The target is a bacterial protein annotated as containing a HEPN domain, and the sequence used here may be only one domain of it. The binder is a nanobody, a single antibody domain that reaches its target through three loops, CDR1 to CDR3. Every structure and every binding outcome below is computed; nothing has been measured at the bench.

Target sequence: MTKDEHIDYWLKSADHDLSAAESLFQAKKYDWCLFIGHLVLEKTLKAIFVCANENKVPPKTHNLVKLAEVSLLGLTDEQKIFLDEVNDFNLETRYPDYKLEYYNSCTKEFTDKYLIKIKEYYKWLKSQIK

Starting binder sequence: QVQLQESGGGLVQPGGSLRLSCAASGLTVSKYAMGWFRQAPGKEREFVAMIMGGSGITDYADSVKGRFTISRDNGKNTVYLQMDSLKPEDTAVYYCAAGRGRPFLIYRPSGYDSWGQGTQVTVSS

Predicted starting complex, target first:
Amino acid sequence: MTKDEHIDYWLKSADHDLSAAESLFQAKKYDWCLFIGHLVLEKTLKAIFVCANENKVPPKTHNLVKLAEVSLLGLTDEQKIFLDEVNDFNLETRYPDYKLEYYNSCTKEFTDKYLIKIKEYYKWLKSQIK
Amino acid sequence: QVQLQESGGGLVQPGGSLRLSCAASGLTVSKYAMGWFRQAPGKEREFVAMIMGGSGITDYADSVKGRFTISRDNGKNTVYLQMDSLKPEDTAVYYCAAGRGRPFLIYRPSGYDSWGQGTQVTVSS
């Protein structure tokens, strides 16, 4: 797989997931919408990793802050904090005591506000790829 | 050490306005979730407004939407609550709070690690 094909693989996978997140939002599956929203940013960061690291295989991590660091992105503190907020939407996190609270907190308004920001970050992150 | 100091409370007539301030030291307000809570006599402390550190997302309790606005001035390390169209039911002690910004905990007092001493707001005809 060439570098460009590898980058395209991750970006197409992220686009597919964004469409899934939108469908989940319309179906009122807000916790799943935000879980997939995390994957959109994860896959986009993996594309940036491939670009910045000469087609190396991205790390197997769900931590968006770690992925941004190894992808050589110069993020502001506010951007890193946002990525860390989105990390909480991954159901596979190390904080099982938050799963019930997470489900109960995923209202339409809560989810919509985060989905809007996730889409903004997705577009911005894609723009960092040549 | 983190310190949060509220000010700007007082007595105001219904329909009036107040602006609360929360001056912070020992933390940077732009890096934390900052919230306003209020407590009327005999009631539990309830969520009013919050601003997230990373996303900058703001949200409000339904009872204050359209009337209250949270903002921050990073240069002064201060968070504000602009309260317009005040009603008698807004009478309470208002508290500023700071926390690490866990998105599913920010509507609850348990999501915040540091608290101010409170400022009284009284809306009376």
């Amino acid at each position: 797989m060439t570098k460009d094909e590898h980058i395209d693989y991750w970006l197409k996978s992220a686009d597919h997931d964004l469409s899934a997140a939108e469908s989940l939002f319309q179906a009122k599956k807000y916790d799943w919408c935000l879980f997939i929203g995390h994957l959109v940013l994860e896959k986009t960061l993996k594309a940036i990793f491939v670009c910045a690291n000469e087609n190396k295989v991205p790390p197997k991590t769900h931590n968006l802050v770690k992925l941004a660091e190894v992808s050589l992105l110069g993020l502001t503190d506010e951007q890193k904090i946002f990525l860390d907020e989105v990390n909480d939407f991954n159901l596979e996190t190390r904080y099982p005591d938050y799963k019930l609270e997470y489900y109960n907190s995923c209202t339409k308004e809560f989810t919509d506000k985060y989905l809007i920001k996730i889409k903004e970050y997705y577009k911005w992150l894609k723009s960092q790829i040549k | 050490q983190v310190q949060l100091q509220e000010s700007g409370g007082g007595l105001v007539q219904p329909g009036g306005s107040l602006r609360l301030s929360c001056a912070a030291s020992g933390l940077t307000v732009s890096k934390y979730a900052m919230g306003w809570f209020r407590q009327a006599p005999g009631k539990e402390r309830e969520f009013v407004a919050m601003i997230m550190g990373g996303s900058g997302i703001t949200d409000y309790a339904d009872s204050v939407k359209g009337r209250f606005t949270i903002s921050r001035d990073n240069g002064k390390n201060t968070v504000y609550l602009q309260m317009d169209s005040l009603k008698p039911e807004d009478t309470a002690v208002y508290y500023c709070a700071a926390g690490r910004g866990r998105p599913f905990l920010i509507y609850r007092p348990s999501g915040y690690d540091s608290w101010g001493q409170g400022t009284q707001v009284t809306v009376s005809s």

Residues are numbered sequentially along each chain as shown, not by an antibody scheme.

The site is mostly helical. Acidic residues (Asp77, Glu85, Asp88, Glu92, Glu101, Glu109) lie among greasy and aromatic ones (Ile81, Phe82, Leu91, Tyr102, Phe110, Tyr114), with Lys113 and Lys117 toward one side. In the starting model, the binder's Lys31, Arg102 and Arg108 form salt bridges with the target's Asp77, Asp88 and Glu101. Binder CDR2 lies along Phe82, Glu85, Lys113 and Tyr114, while Pro103 and Phe104 of CDR3 cover Phe89, Tyr98, Tyr102 and Phe110.

## Variant 1: F104V/Y107I/R108K

Three CDR3 mutations are made on the starting design. Provided F104V/Y107I/R108K is present, the binder's hold on the target is predicted to stay about the same, and the running best is unchanged. Val104 keeps Phe104's modelled contacts with the target's Tyr98, Glu101, Tyr102 and Ser105. Ile107 loses the packing Tyr107 had against Phe110. Lys108 still pairs with Glu101, probably because lysine carries the same positive charge as arginine.

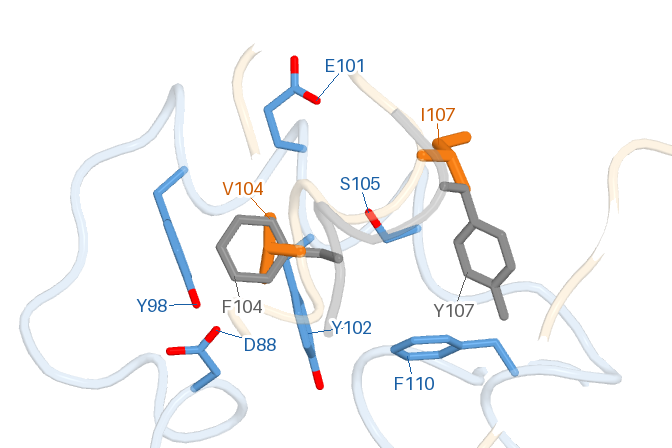
Close-up of F104V and Y107I, with the old side chains gray, the new ones orange and the target's residues blue, including Tyr98, Glu101, Tyr102 and Phe110. The close-ups each come from a single predicted structure, whose polar contacts are dashed; only those that persist from model to model count as bonds in the text.

## Variant 2: K31N/S55N/P103V

This variant changes one residue in each CDR. The way I see it, K31N/S55N/P103V is a predicted loss for binding, and it is not kept. In the running best, Lys31 pairs with the target's Asp77, Ser55 hydrogen-bonds to Glu85, and Pro103 packs against Asp88, Phe89 and Phe110. The model gives no trustworthy placement for the variant, so its new contacts cannot be read. Asparagine has no charge to offer Asp77, which may contribute, but the three mutations are not separated.

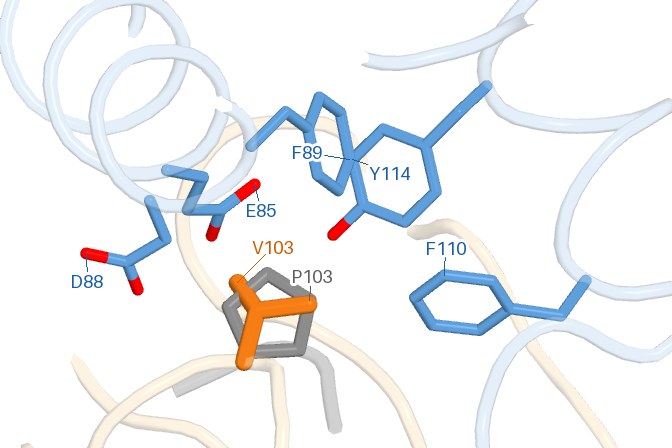
Close-up of P103V, with the target's Glu85, Asp88, Phe89, Phe110 and Tyr114.

## Variant 3: G54S/R102D

One mutation falls in CDR2 and one in CDR3. The G54S/R102D variant of this binder is predicted to be far weaker than the running best, which stands. Gly54 makes a backbone hydrogen bond to the target's Glu85, and Arg102 a salt bridge with Asp88. Neither can be traced in the variant, whose predicted pose is unreliable. Aspartate at 102 would set negative charge against negative charge, a likely part of the problem, though G54S may share in it.

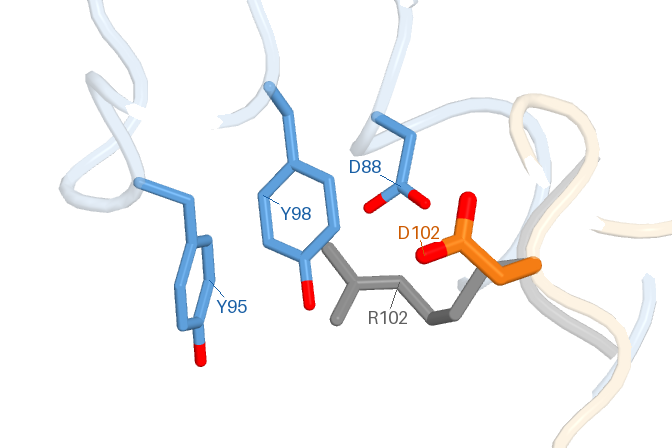
Close-up of R102D, the variant laid onto the earlier design's pose, with the target's Asp88, Tyr95 and Tyr98.

## Variant 4: I57M/R102S

Position 102 changes again, now alongside CDR2 residue 57. Provided I57M/R102S is present, the binder's hold on the target is predicted to loosen greatly, so the mutations are dropped. Ile57 packs on the target's Lys113, Tyr114 and Lys117, and Arg102 pairs with Asp88. No dependable pose emerges for the replacements. Serine is uncharged and cannot restore the salt bridge, which may matter here; the share owed to Met57 is unknown.

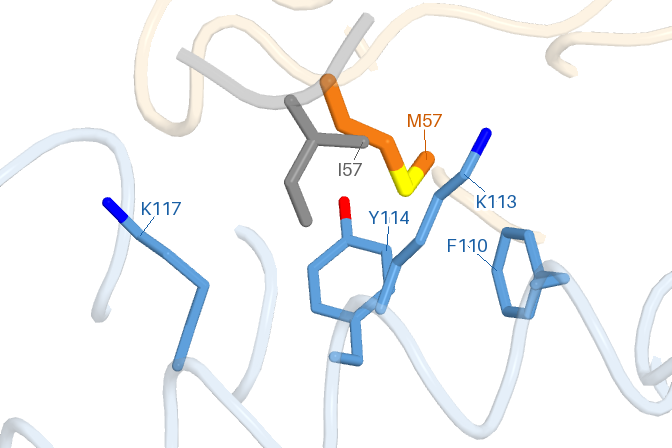
Close-up of I57M, with the target's Phe110, Lys113, Tyr114 and Lys117.

## Variant 5: G53P/P103I

A proline enters CDR2 and another leaves CDR3. The way I see it, G53P/P103I is a predicted gain for binding, and both mutations carry forward as the new running best. Gly53 made only slight contact with the target; Pro53 packs on Ile81. Ile103 keeps Pro103's contacts with Asp88, Phe89 and Phe110, and adds packing on Tyr114 and a backbone hydrogen bond to Asp88. The Lys65 salt bridge with Glu109 and Phe104's backbone hydrogen bond to Ser105 disappear. Added nonpolar contact plausibly outweighs those losses, but the two mutations are not tested apart.

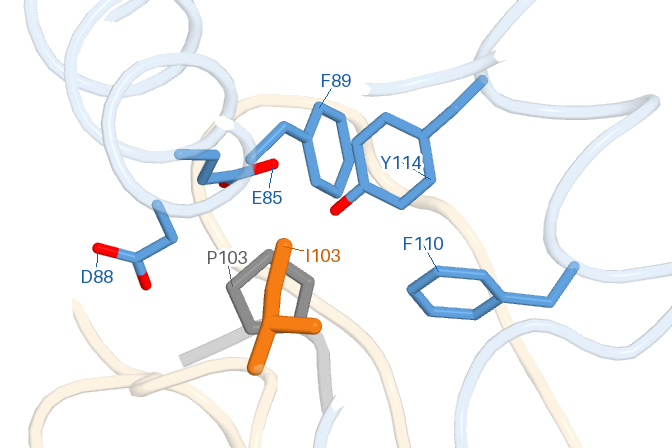
Close-up of P103I, with the target's Glu85, Asp88, Phe89, Phe110 and Tyr114.

## Variant 6: G54F/I57Y

Two aromatic residues enter CDR2. The G54F/I57Y variant of this binder is predicted to be weaker than the running best and is set aside. Phe54 gains packing on the target's Asp77, Glu78 and Ile81 but loses Gly54's backbone hydrogen bond to Glu85. Tyr57 trades Tyr114 for Phe110 while keeping Lys113. Nearby, Ser55 loses its hydrogen bonds to Glu85 and its packing on Phe82. A large side chain at 54 may disturb this neighbor, though the pair cannot be untangled here.

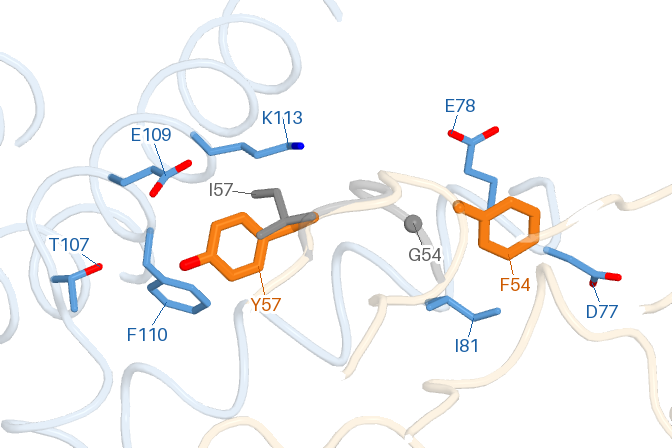
Close-up of G54F and I57Y, the old binder laid onto the new pose, with the target's Asp77, Glu78, Ile81, Phe110 and Lys113 among the residues drawn.

## Variant 7: G54W/R102E

Glycine 54 and Arg102 are both replaced. Provided G54W/R102E is present, the binder's hold on the target is predicted to loosen greatly; the running best stays. Before the change, Gly54 has its backbone hydrogen bond to the target's Glu85, and Arg102 now bridges both Asp84 and Asp88. Afterward the model commits to no clear pose. Glutamate would probably be repelled by those two aspartates, while the effect of Trp54 remains unseparated.

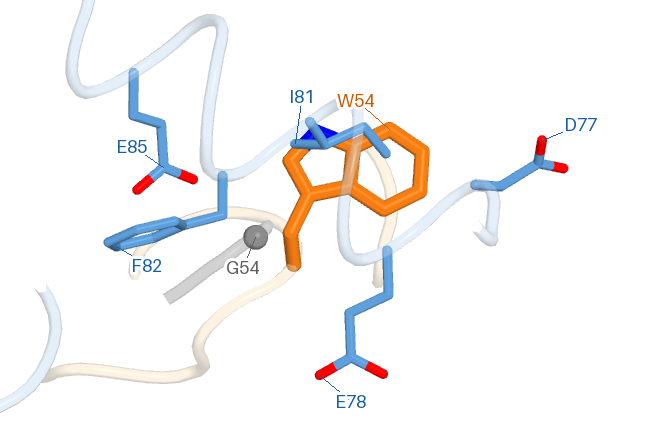
Close-up of G54W, the variant laid onto the earlier design's pose, with the target's Asp77, Glu78, Ile81, Phe82 and Glu85.

## Variant 8: T58P/R102N

This variant pairs a CDR2 mutation with another at Arg102. The way I see it, T58P/R102N is a large predicted loss for binding, and neither mutation is kept. Thr58's backbone hydrogen bond to the target's Lys113 is gone, with Pro58 only grazing that residue. Asn102 touches Asp88 lightly and makes no salt bridge with Asp84 or Asp88. Losing the arginine's charge is a plausible cause, but the proline could matter as much.

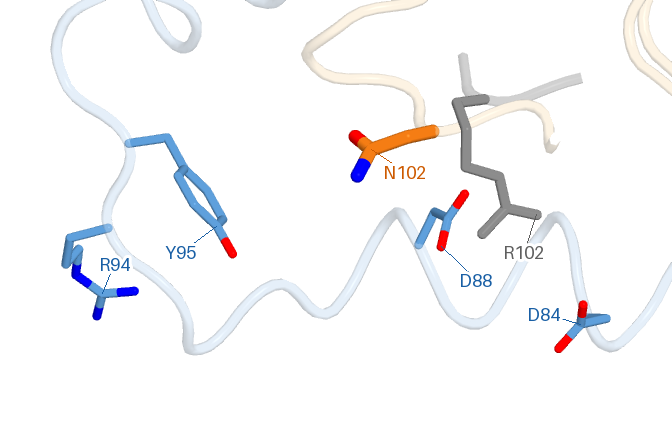
Close-up of R102N, with the target's Asp84, Asp88, Arg94 and Tyr95.

## Variant 9: S55I/I57L/G101W

Two CDR2 mutations join one in CDR3. The S55I/I57L/G101W variant of this binder is predicted to be far weaker than the running best, which remains in place. Ser55 packs on the target's Phe82, Tyr114 and Lys117 and hydrogen-bonds to Glu85 and Tyr114; Ile57 packs on Lys113 and Tyr114; Gly101 only grazes Asp88. The variant has no reliable pose to compare. Isoleucine's side chain cannot hydrogen-bond, a possible cost at 55, but any of the three may be responsible.

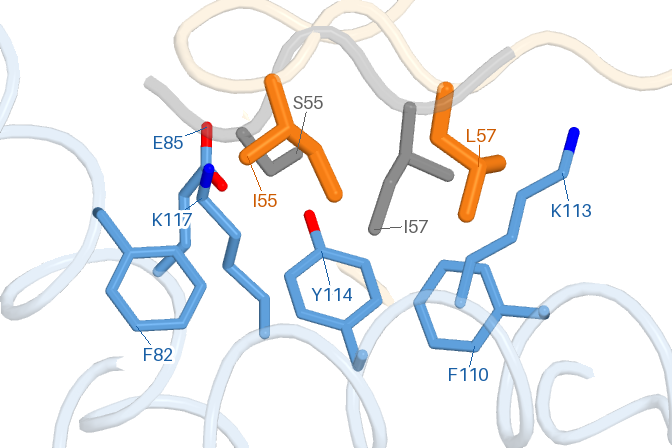
Close-up of S55I and I57L, with the target's Phe82, Glu85, Phe110, Lys113, Tyr114 and Lys117.

## Variant 10: I57Y/L105K/Y107R

Tyr57 returns, this time with two basic residues in CDR3. Provided I57Y/L105K/Y107R is present, the binder's hold on the target is predicted to tighten, and all three mutations join the running best. Tyr57 packs on the target's Phe110 and Lys113, giving up Tyr114. Lys105 touches Tyr98 as lightly as Leu105 did, and Arg107 has no steady contact where Tyr107 packed on Ser105. Lys31 adds packing on Asp77. Tyrosine's aromatic ring may suit Phe110, but these modest changes do not fully explain the gain.

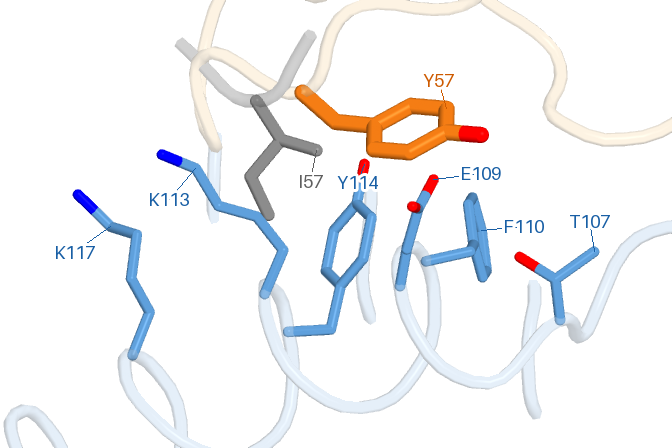
Close-up of I57Y, with the target's Thr107, Glu109, Phe110, Lys113, Tyr114 and Lys117.

## Variant 11: M52L/Y57W

Both mutations sit in CDR2. The way I see it, M52L/Y57W is a large predicted loss for binding, so Met52 and Tyr57 stay. Trp57 keeps the target's Phe110 and Lys113 and adds Glu109, whereas Leu52 only brushes Glu85, on which Met52 packed. Pro53 also loses its packing on Glu85, and Ser55 its packing on Phe82. The bulkier tryptophan may shift the loop, yet the contacts don't show which mutation does the harm.

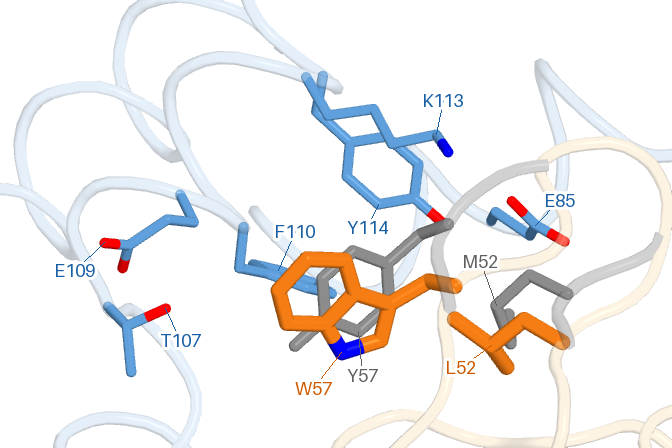
Close-up of Y57W and M52L, with the target's Glu85, Thr107, Glu109, Phe110, Lys113 and Tyr114.

## Variant 12: G54L/S55T/F104I

Two neighbors in CDR2 change together with CDR3 residue 104. The G54L/S55T/F104I variant of this binder is predicted to be weaker than the running best and goes no further. Leu54 packs on the target's Glu78, Ile81 and Phe82, but Gly54's backbone hydrogen bond to Glu85 is lost. Thr55 keeps packing on Tyr114 without Ser55's hydrogen bonds to Glu85 and Tyr114. Ile104 swaps Tyr95 for Leu91 and keeps Tyr98 and Tyr102. Since threonine still has a hydroxyl, the added bulk at 54 and 55 is a likelier culprit than lost polarity.

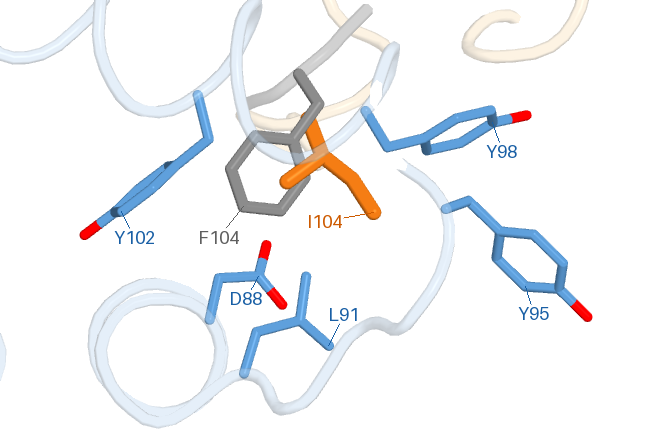
Close-up of F104I, with the target's Asp88, Leu91, Tyr95, Tyr98 and Tyr102.

## Variant 13: G101S/F104R/I106L

Three CDR3 mutations are tried. Provided G101S/F104R/I106L is present, the binder's hold on the target is predicted to tighten, and the variant becomes the running best. Arg104 forms a salt bridge with the target's Glu92 and packs on Asp97, Glu101 and Tyr102, where Phe104 packed on Tyr95, Tyr98 and Tyr102. Arg102 also reaches Glu92, giving up Asp84 and moving away from the like-charged Arg94. Ile103 loses its backbone hydrogen bond to Asp88; Ser101 and Leu106 have no steady contacts. Positive charge among acidic residues is the likeliest reason for the gain, though the mutations come as a set.

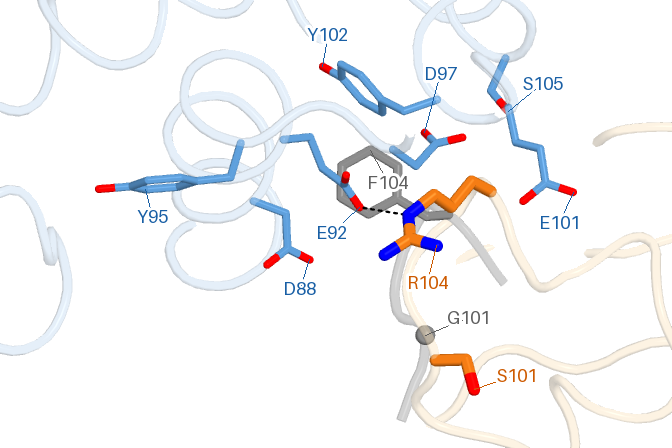
Close-up of F104R and G101S, with the target's Asp88, Glu92, Asp97, Glu101 and Tyr102 among the residues drawn.

## Variant 14: S55I/G56N/Y57W

Three consecutive CDR2 residues change. The way I see it, S55I/G56N/Y57W is a large predicted loss for binding, and the running best is untouched. Ile55 still packs on the target's Phe82 and Tyr114 and adds Lys113, but Ser55's hydrogen bonds to Glu85 and Tyr114 vanish. Asn56 has no steady contact, and Trp57 adds Glu109 to Tyr57's partners. Arg102 also loses Glu92. Greasy contact at 55 apparently does not make up for the missing hydrogen bonds, although G56N and Y57W may add to the loss.

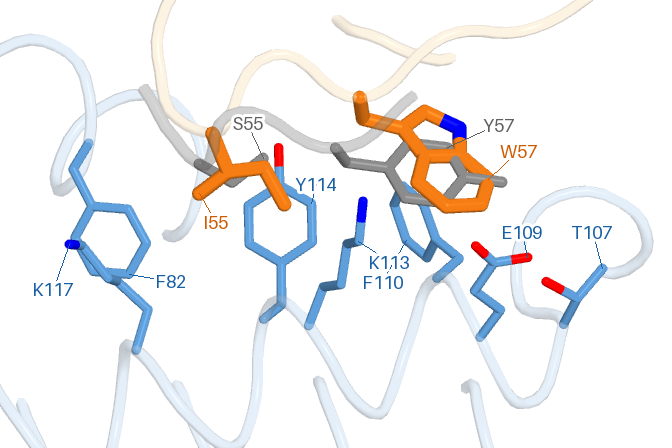
Close-up of S55I and Y57W, with the target's Phe82, Glu109, Phe110, Lys113 and Tyr114 among the residues drawn.

## Variant 15: Y57I/I103F/R104W

Position 57 reverts to its original isoleucine, and two CDR3 residues become aromatic. The Y57I/I103F/R104W variant of this binder is predicted to be weaker than the running best, so none of it is retained. Ile57 trades the target's Phe110 for Tyr114. Phe103 packs more widely, adding Asp88 and Phe89, and Trp104 packs on Leu91, Tyr98 and Tyr102. What goes missing is Arg104's salt bridge with Glu92, along with Arg102's packing there. Tryptophan has no positive charge to replace it, a plausible reason that more packing does not help.

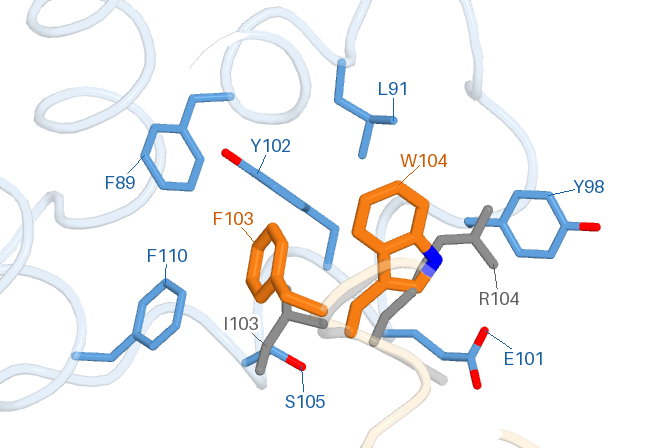
Close-up of R104W and I103F, with the target's Phe89, Leu91, Tyr98, Glu101, Tyr102, Ser105 and Phe110.

## Variant 16: P53T/S55D/G56A

Three CDR2 mutations are made together. Provided P53T/S55D/G56A is present, the binder's hold on the target is predicted to loosen greatly, and the mutations are rejected. Pro53 packs on the target's Ile81 and Glu85, Ser55 hydrogen-bonds to Glu85 and Tyr114, and Gly56 only skims Lys113. The variant's own pose is too uncertain to interpret. Aspartate at 55 would probably repel Glu85, but the other two mutations cannot be cleared.

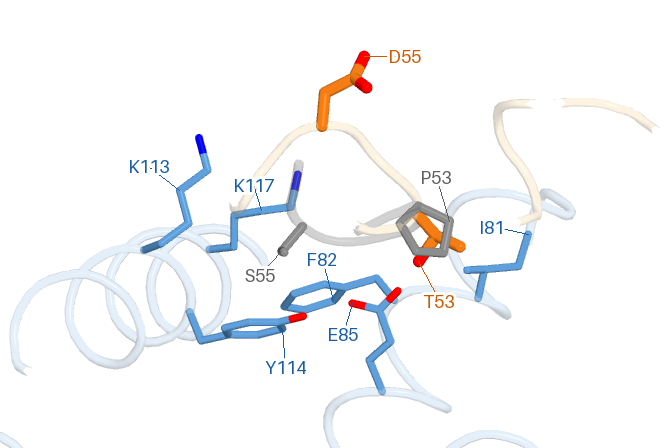
Close-up of S55D and P53T, the variant laid onto the earlier design's pose, with the target's Ile81, Phe82, Glu85, Lys113, Tyr114 and Lys117.

## The overall best

The best design is the G101S/F104R/I106L variant, which also carries G53P, P103I, I57Y, L105K and Y107R. It is predicted to bind far more strongly than the starting design, and its modelled interface is confident.

Final binder sequence: QVQLQESGGGLVQPGGSLRLSCAASGLTVSKYAMGWFRQAPGKEREFVAMIMPGSGYTDYADSVKGRFTISRDNGKNTVYLQMDSLKPEDTAVYYCAAGRSRIRKLRRPSGYDSWGQGTQVTVSS

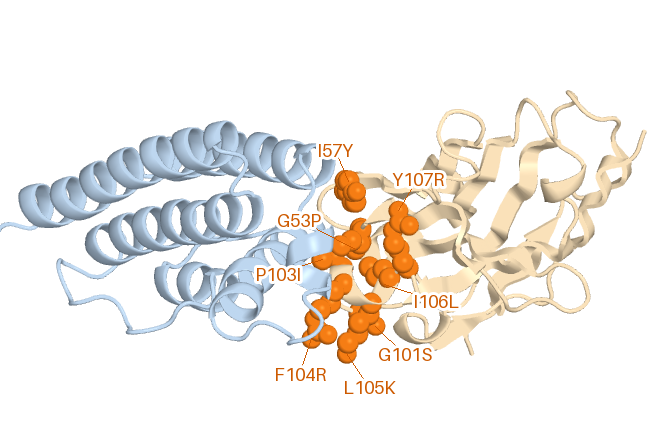
The whole final complex, with the target pale blue, the binder pale orange, and the side chains that differ from the start shown as orange spheres.

## What this target wants from a binder

The predictions favor positive charge in CDR3 facing the target's acidic patch. Arg102 is the clearest case: aspartate, serine, glutamate and asparagine there all come with large predicted losses, though never alone. At 104, arginine arrives with a gain through Glu92, while valine is neutral and isoleucine and tryptophan accompany losses. At 108, lysine seems able to stand in for arginine against Glu101. Lys31, facing Asp77, also looks worth keeping.

In CDR2, small residues are favored at 54 and 55. Every replacement of Gly54 or Ser55 falls in a losing variant, and Ser55's hydrogen bonds to Glu85 and Tyr114 are not matched by greasy, bulkier or acidic substitutes. Pro53, over Ile81 and Glu85, arrives with a gain. Tyr57 suits Phe110 and Lys113 in the later designs, though it also appears in one losing variant; tryptophan there accompanies large losses twice. Met52 and Thr58 are best left alone on present evidence.

At 103, isoleucine is favored over the valine and phenylalanine tried, for nonpolar packing near Phe110. Above all, the predictions advise against negative charge facing Asp88 or Glu85, and against trading polar contacts for sheer bulk. Because mutations always came in groups, each of these preferences is a lead to test singly.